User: The target is pyruvate kinase from Bacillota, possibly a single domain of it: MIKGIIDRFECDLAVIEVDGHTVEYPKYLLPAEAEAGDVVIINGNQFTLDKEETKKRKQEIDELMNDLFED

The starting binder is a nanobody, numbered sequentially along its chain: EVQLVESGGGLVQPGGSLRLSCAASGGTLSIYPVGWFRQAPGKEREFVAAIVSAYGTTAYADSVKGRFTISADNSKNTAYLQMNSLKPEDTAVYYCAKYNPDTGWDWGQGTLVTVSS

The predicted pose of the binder on its target:
Amino acid sequence: MIKGIIDRFECDLAVIEVDGHTVEYPKYLLPAEAEAGDVVIINGNQFTLDKEETKKRKQEIDELMNDLFED
Amino acid sequence: EVQLVESGGGLVQPGGSLRLSCAASGGTLSIYPVGWFRQAPGKEREFVAAIVSAYGTTAYADSVKGRFTISADNSKNTAYLQMNSLKPEDTAVYYCAKYNPDTGWDWGQGTLVTVSS
Repeated sequence: MIKGIIDRFECDLAVIEVDGHTVEYPKYLLPAEAEAGDVVIINGNQFTLDKEETKKRKQEIDELMNDLFED
Repeated sequence: EVQLVESGGGLVQPGGSLRLSCAASGGTLSIYPVGWFRQAPGKEREFVAAIVSAYGTTAYADSVKGRFTISADNSKNTAYLQMNSLKPEDTAVYYCAKYNPDTGWDWGQGTLVTVSS
């Protein structure tokens, strides 16, 4: 299983960060509701959004924004 | 490693406007904080503004709130800082920076903004 974070969509490709580097995948492999910032679990050709991990990541990013920029 | 290319600096009169651009060559700009810090002569570098565009999250230093607006165009892997109502106190070298969880911040080359009559 591979864990990635969707960065953006370009034409018919999804740009996903995996282990600190970008990998491009055909957009059609992703669920239709997939958005930038979503955590995705990749198992062969099966792409599953992890909404719980996405929520946790959003919280971690918010804390980072508060801590790194003001304190 | 991402490379950050900055543009948009210059000389402007008080009350004027400038737009800074920060283009990333590769990498993932939208899912980490990206923004600007600035450093005036003889002062420490200070935070200006940042965005995580994938989540729609922004942060601004109190000194620029209401005057500066940060935005991003993910299709161009580029962030923008719109600076309005500029004051002499805004004079500094402005550095684009992107957070990198492995190394801390990746920095652009810096662009000079001078606000003077």

What is the site like?

Expert: Every structure and binding outcome here comes from computation, not experiment. The target offers polar Asp7, Arg8 and Glu17 on strands, and hydrophobic Ile61, Leu64, Met65 and Leu68 on a helix. The binder's CDR1 loop spans both patches, while CDR2 and CDR3 meet the helix.

User: What's the first round's verdict on binder mutations p.Ala50Val + p.Tyr55Asp + p.Trp105Phe?

Expert: Unfavorable: much weaker predicted binding. Asp55 loses tyrosine's hydrogen bonds to target Gly37 and Arg57 and its packing against Lys58 and Ile61. Val50 adds target Leu68, Phe105 trades Leu68 for Leu64, and the pose shifts.

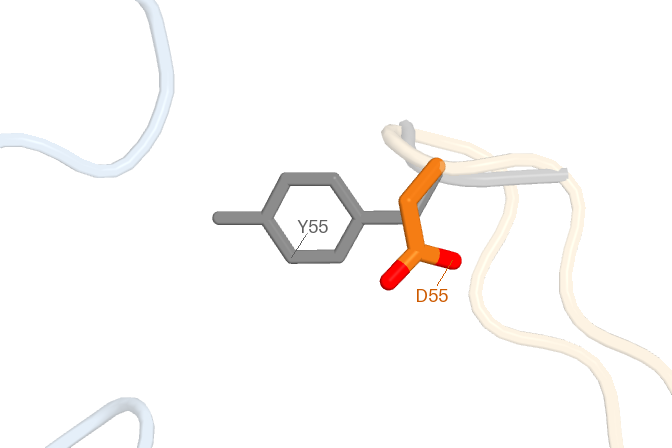
The close-up shows p.Tyr55Asp, old side chain gray and new orange, with no target residues (otherwise blue) near enough to draw. In every panel, a dashed line is a polar contact in that particular model; the text follows the consensus of the predictions, so the two can differ.

User: How does binding shift, if at all, with p.Gly27Gln?

Expert: Downward, in the prediction. Gly27's backbone hydrogen bond to target Arg8 disappears, and glutamine only grazes target Gly20. Neighboring bonds go too, suggesting that glycine permits a useful loop shape.

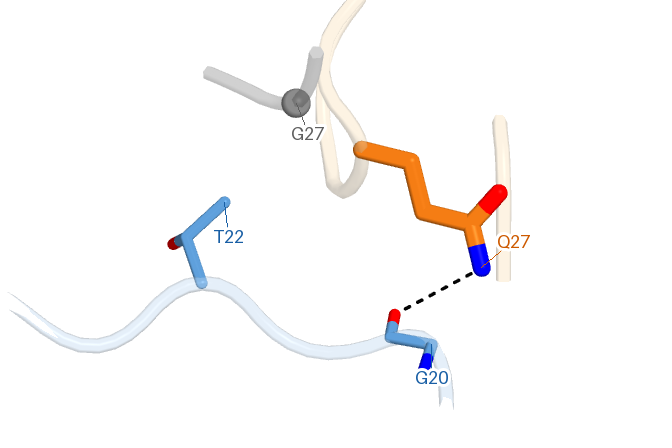
Here p.Gly27Gln appears with target Gly20 and Thr22.

User: Does p.Ala54Ser + p.Asp102Ala bind better or worse than the working design?

Expert: Neither; predicted binding is about equal, so neither mutation is kept. Ser54 rests against target Ala36 as alanine does, and binder position 102 has no lasting contact either way.

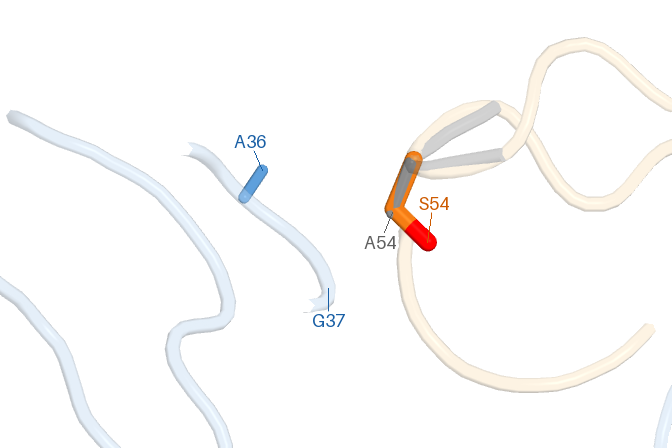
Target Ala36 and Gly37 accompany p.Ala54Ser.

User: Does p.Ile31Asn cost any binding?

Expert: Yes, a large loss is predicted. Asparagine gains a hydrogen bond to target Glu17 but gives up isoleucine's packing against Asp7 and Glu17. Nearby CDR1 backbone bonds also disappear.

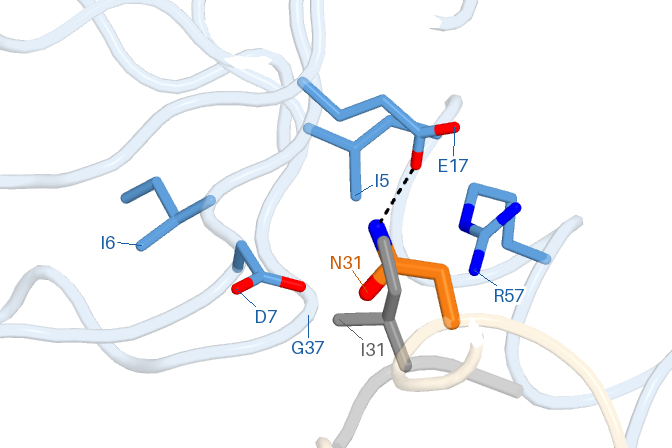
Here p.Ile31Asn appears with target Ile5, Asp7 and Glu17.

User: Does p.Ser30Glu + p.Ile31Val + p.Pro33Ser improve or worsen binding?

Expert: It greatly worsens predicted binding. No reliable pose emerges, so new contacts cannot explain why. Ser30 originally hydrogen-bonds to target Asp7, which might repel glutamate.

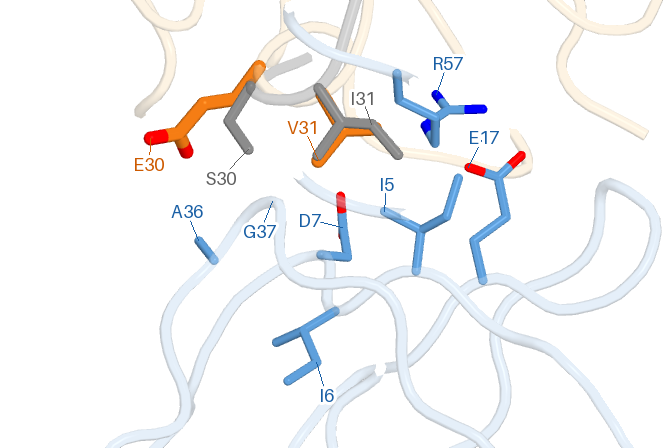
Target Ile5, Asp7 and Glu17 accompany p.Ser30Glu + p.Ile31Val.

User: True or false: p.Thr28Tyr + p.Tyr55Phe and the working design bind about equally.

Expert: False; the variant is predicted to bind far worse. Tyr28 exchanges target Asp7 and Glu17 for Thr22. Phe55 still lies against target Gly37 and Ile61 but, lacking a hydroxyl, loses both hydrogen bonds.

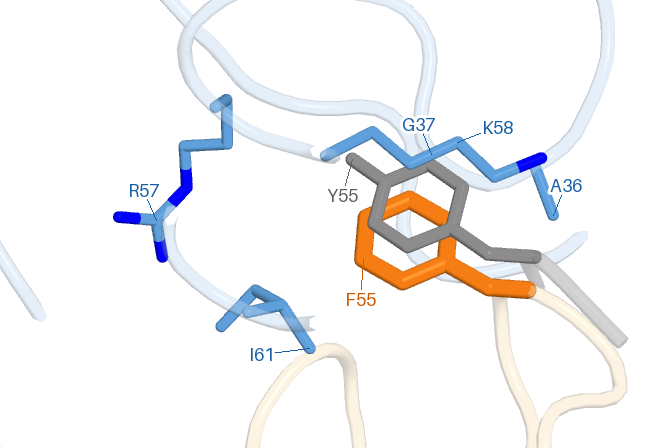
Here p.Tyr55Phe appears with target Gly37, Arg57 and Ile61.

User: What's the verdict on p.Tyr32Trp?

Expert: Favorable: stronger predicted binding, so it enters the working design. Tryptophan keeps the hydrogen bond to target Glu17 while its packing moves from Glu17 to Ile61. The larger ring plausibly bridges the polar and hydrophobic patches.

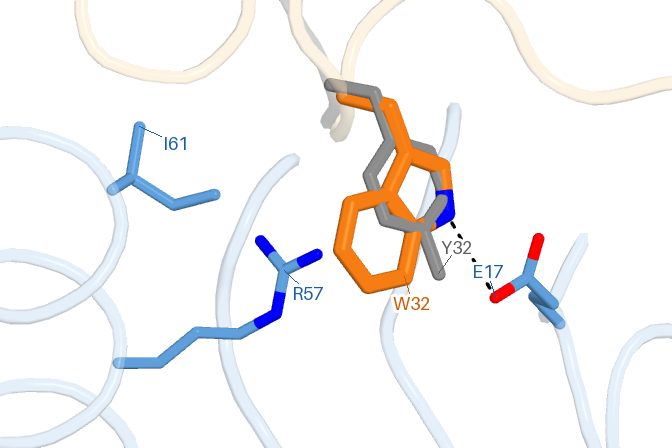
Target Glu17, Arg57 and Ile61 accompany p.Tyr32Trp.

User: With binder Trp32 in place, how does p.Ile31Asn shift binding?

Expert: Sharply downward, as modelled. Asparagine again swaps packing for a bond to target Glu17. Binder Trp32 loses its own bond to that residue, and Ser30 loses backbone bonding with target Asp7.

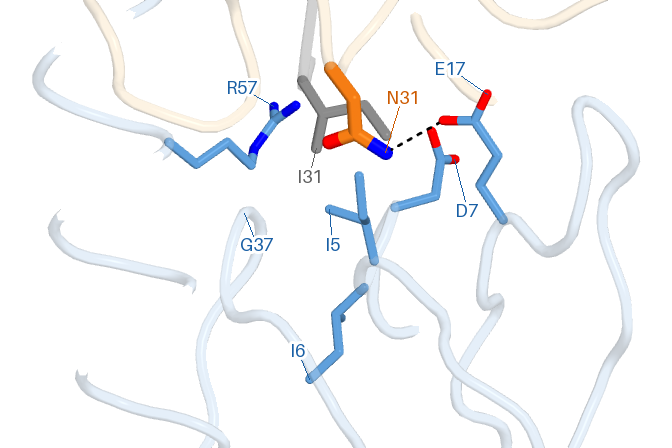
Here p.Ile31Asn appears with target Asp7, Glu17 and Arg57.

User: Does p.Gly26Pro + p.Ala50Gly + p.Ala54Leu leave binding better or worse?

Expert: Much worse, by prediction. Without alanine's methyl, Gly50 only brushes target Met65 and Phe69. Leu54 adds target Gly37, position 26 stays unengaged, and CDR1 hydrogen bonds rearrange. No single mutation can be blamed.

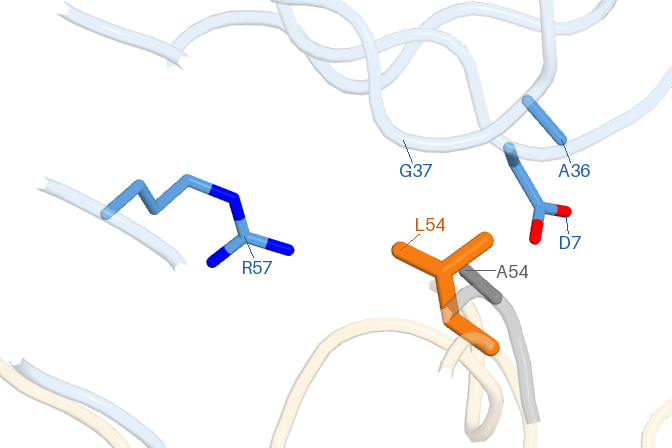
Target Ala36 and Gly37 accompany p.Ala54Leu.

User: Does p.Thr28Arg + p.Ile31Asn + p.Tyr99His cost any binding?

Expert: No, it gains predicted binding, and all three are carried forward. Arg28 replaces threonine's hydrogen bond to target Glu17 with a salt bridge to Asp7, despite the target's positive Arg8 nearby. Asn31 now bonds to the backbone of target Ile6 as well as Glu17, while His99 keeps target Leu64 but loses Leu68. Since Asn31 alone fares badly twice, its fit probably depends on its companions.

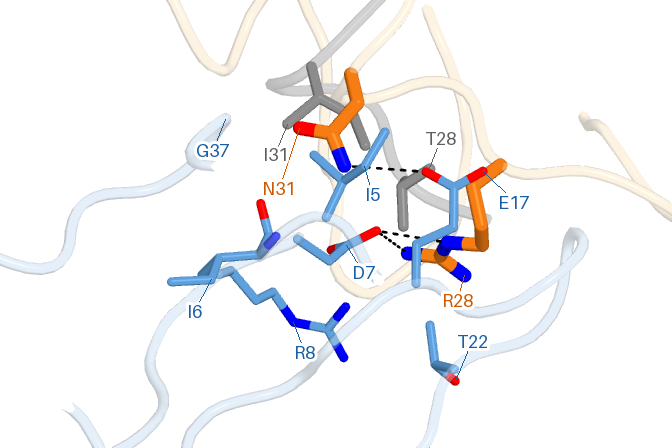
Here p.Thr28Arg + p.Ile31Asn appears with target Ile6, Asp7, Arg8 and Glu17.

User: Does p.Gly26Tyr improve or worsen binding?

Expert: It worsens computed binding. Glycine skims target Gly20, whereas tyrosine finds no stable partner. That small change leaves the loss unexplained.

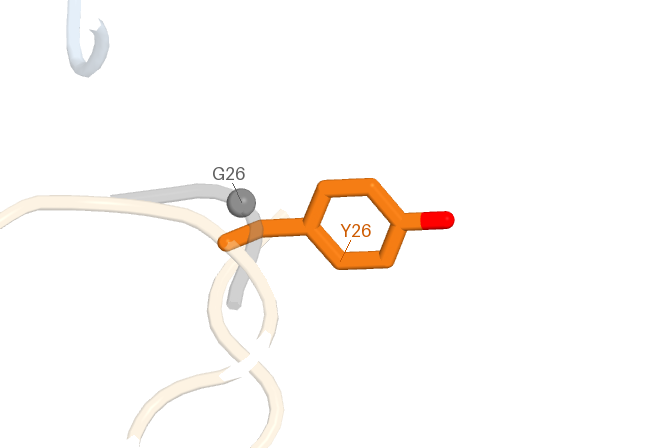
The view of p.Gly26Tyr has no target residue near enough to draw.

User: True or false: p.Tyr55Gly leaves binding about equal.

Expert: False; predicted binding is far weaker. All of tyrosine's contacts with target Gly37, Arg57, Lys58 and Ile61 vanish, and binder Ala54 leaves target Ala36. This round isolates Tyr55 as a likely anchor.

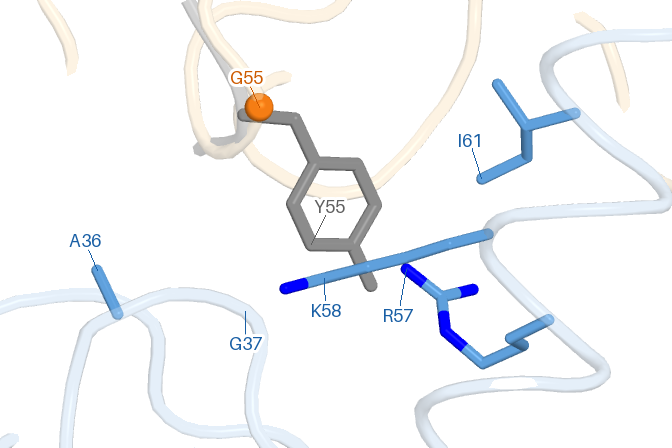
Target Gly37, Arg57, Lys58 and Ile61 accompany p.Tyr55Gly.

User: What's the verdict on p.Ser30Lys?

Expert: Unfavorable: much weaker modelled binding. Serine bonds to the side chain of target Asp7; lysine bonds to its backbone and forms no salt bridge. Binder Asn31 and Tyr55 each lose a hydrogen bond, suggesting that the longer chain disturbs the fit.

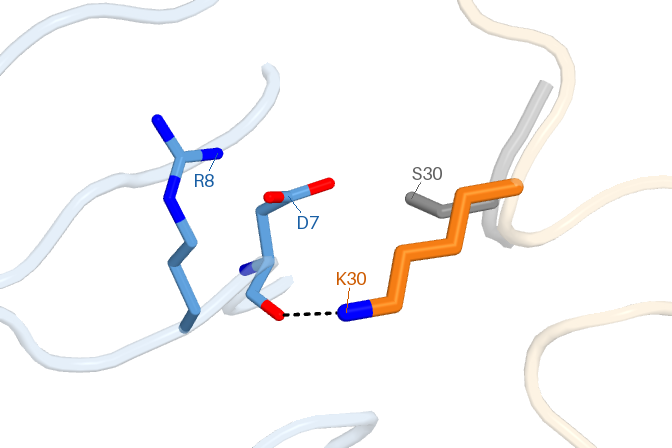
Here p.Ser30Lys appears with target Asp7 and Arg8.

User: How does binding shift with p.Asn31Leu + p.Tyr55Leu + p.His99Tyr?

Expert: Steeply downward, in the prediction. Leucine side chains cannot hydrogen-bond, so Leu31 loses bonds to target Ile6 and Glu17, and Leu55 those to target Gly37 and Arg57. Tyr99 keeps target Leu64, while binder Trp32 trades strand contacts for helix contacts.

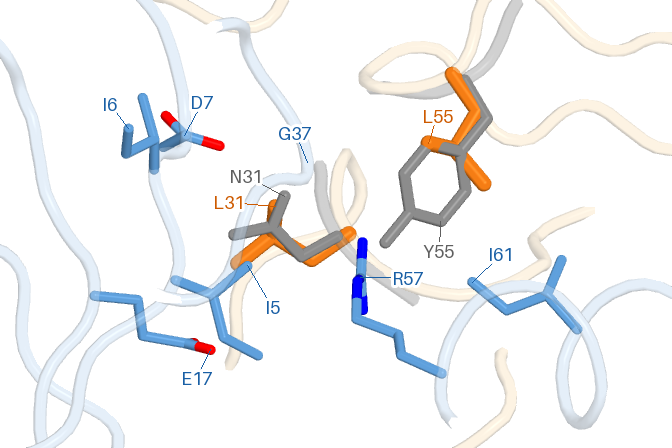
Target Ile6, Glu17, Gly37 and Arg57 accompany p.Asn31Leu + p.Tyr55Leu.

User: Is binding better or worse with p.Gly27Ser?

Expert: Worse, as computed. Both residues merely graze target Gly20, so contacts offer no explanation. As with glutamine, losing glycine's backbone freedom may matter.

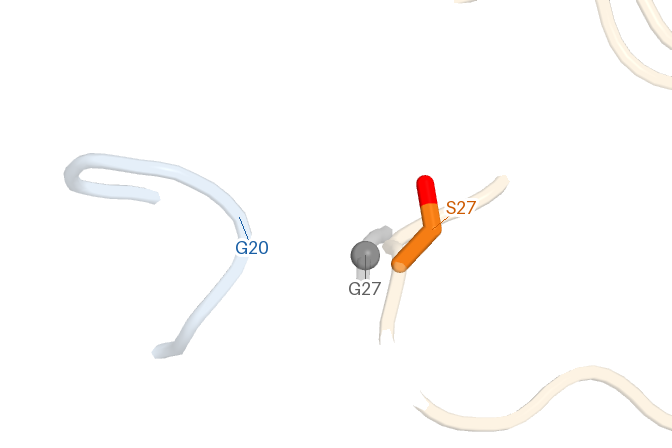
Here p.Gly27Ser appears with target Gly20.

User: Does p.Ser30Asp + p.Asn31Gly + p.Ala50Ile cost anything?

Expert: Yes, much predicted binding is lost. Asp30 replaces a hydrogen bond to target Asp7 with a like charge beside it, and Gly31 retains only its backbone bond to target Arg57. Ile50 reaches target Leu68, but binder Val52 loses target Met65.

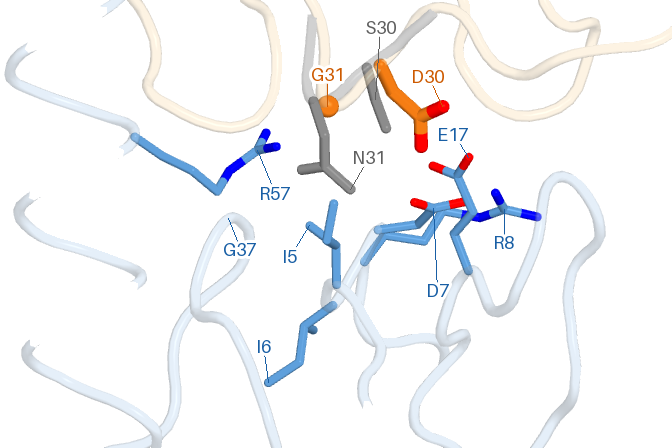
Target Asp7, Glu17 and Arg57 accompany p.Ser30Asp + p.Asn31Gly.

User: Does p.Pro33Leu + p.Ala59Ile improve or worsen binding?

Expert: It improves predicted binding, and both join the working design. Leu33 keeps target Leu64 and trades Ile61 for Met65; Ile59 keeps target Phe69 and adds Met65. Larger nonpolar side chains probably cover this patch more fully, though their separate contributions are unknown.

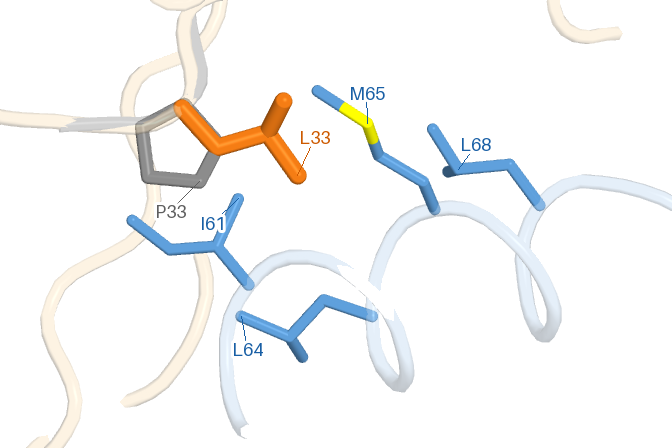
Here p.Pro33Leu appears with target Ile61, Leu64, Met65 and Leu68.

User: Which design is best overall?

Expert: The one carrying p.Thr28Arg + p.Ile31Asn + p.Tyr32Trp + p.Pro33Leu + p.Ala59Ile + p.Tyr99His, predicted to bind far better than the start, with a confidently modelled interface: EVQLVESGGGLVQPGGSLRLSCAASGGRLSNWLVGWFRQAPGKEREFVAAIVSAYGTTIYADSVKGRFTISADNSKNTAYLQMNSLKPEDTAVYYCAKHNPDTGWDWGQGTLVTVSS

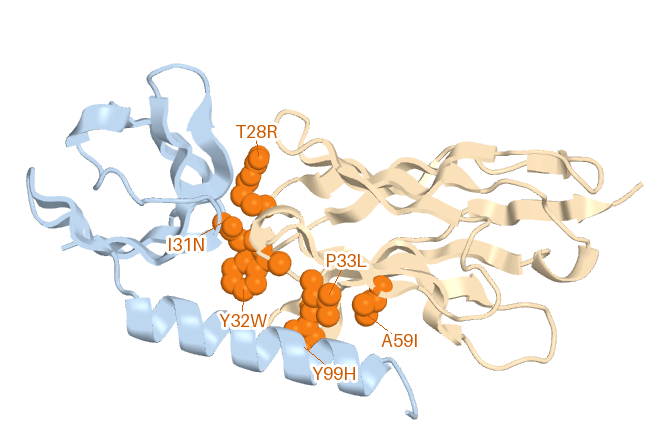
The whole complex shows the target pale blue, the binder pale orange and the changed side chains as orange spheres.

User: What does this target want from a binder?

Expert: At the strands, the predictions favor precisely placed polar groups: binder Arg28 and small Ser30 for target Asp7, and binder Asn31 and Trp32 for target Glu17. Asn31 is favored only in combination with Arg28 and His99.

Along target Leu64, Met65, Leu68 and Phe69, they favor nonpolar cover from binder Leu33, Ile59, Trp105 and framework Phe37 and Phe47. Binder Tyr55 supplies both a ring for target Ile61 and a hydroxyl for target Gly37 and Arg57; every variant replacing it has much weaker predicted binding.

The predictions also argue against replacing binder Gly26 or Gly27, or putting either charge at binder position 30, although the acidic residues there appear only alongside other mutations.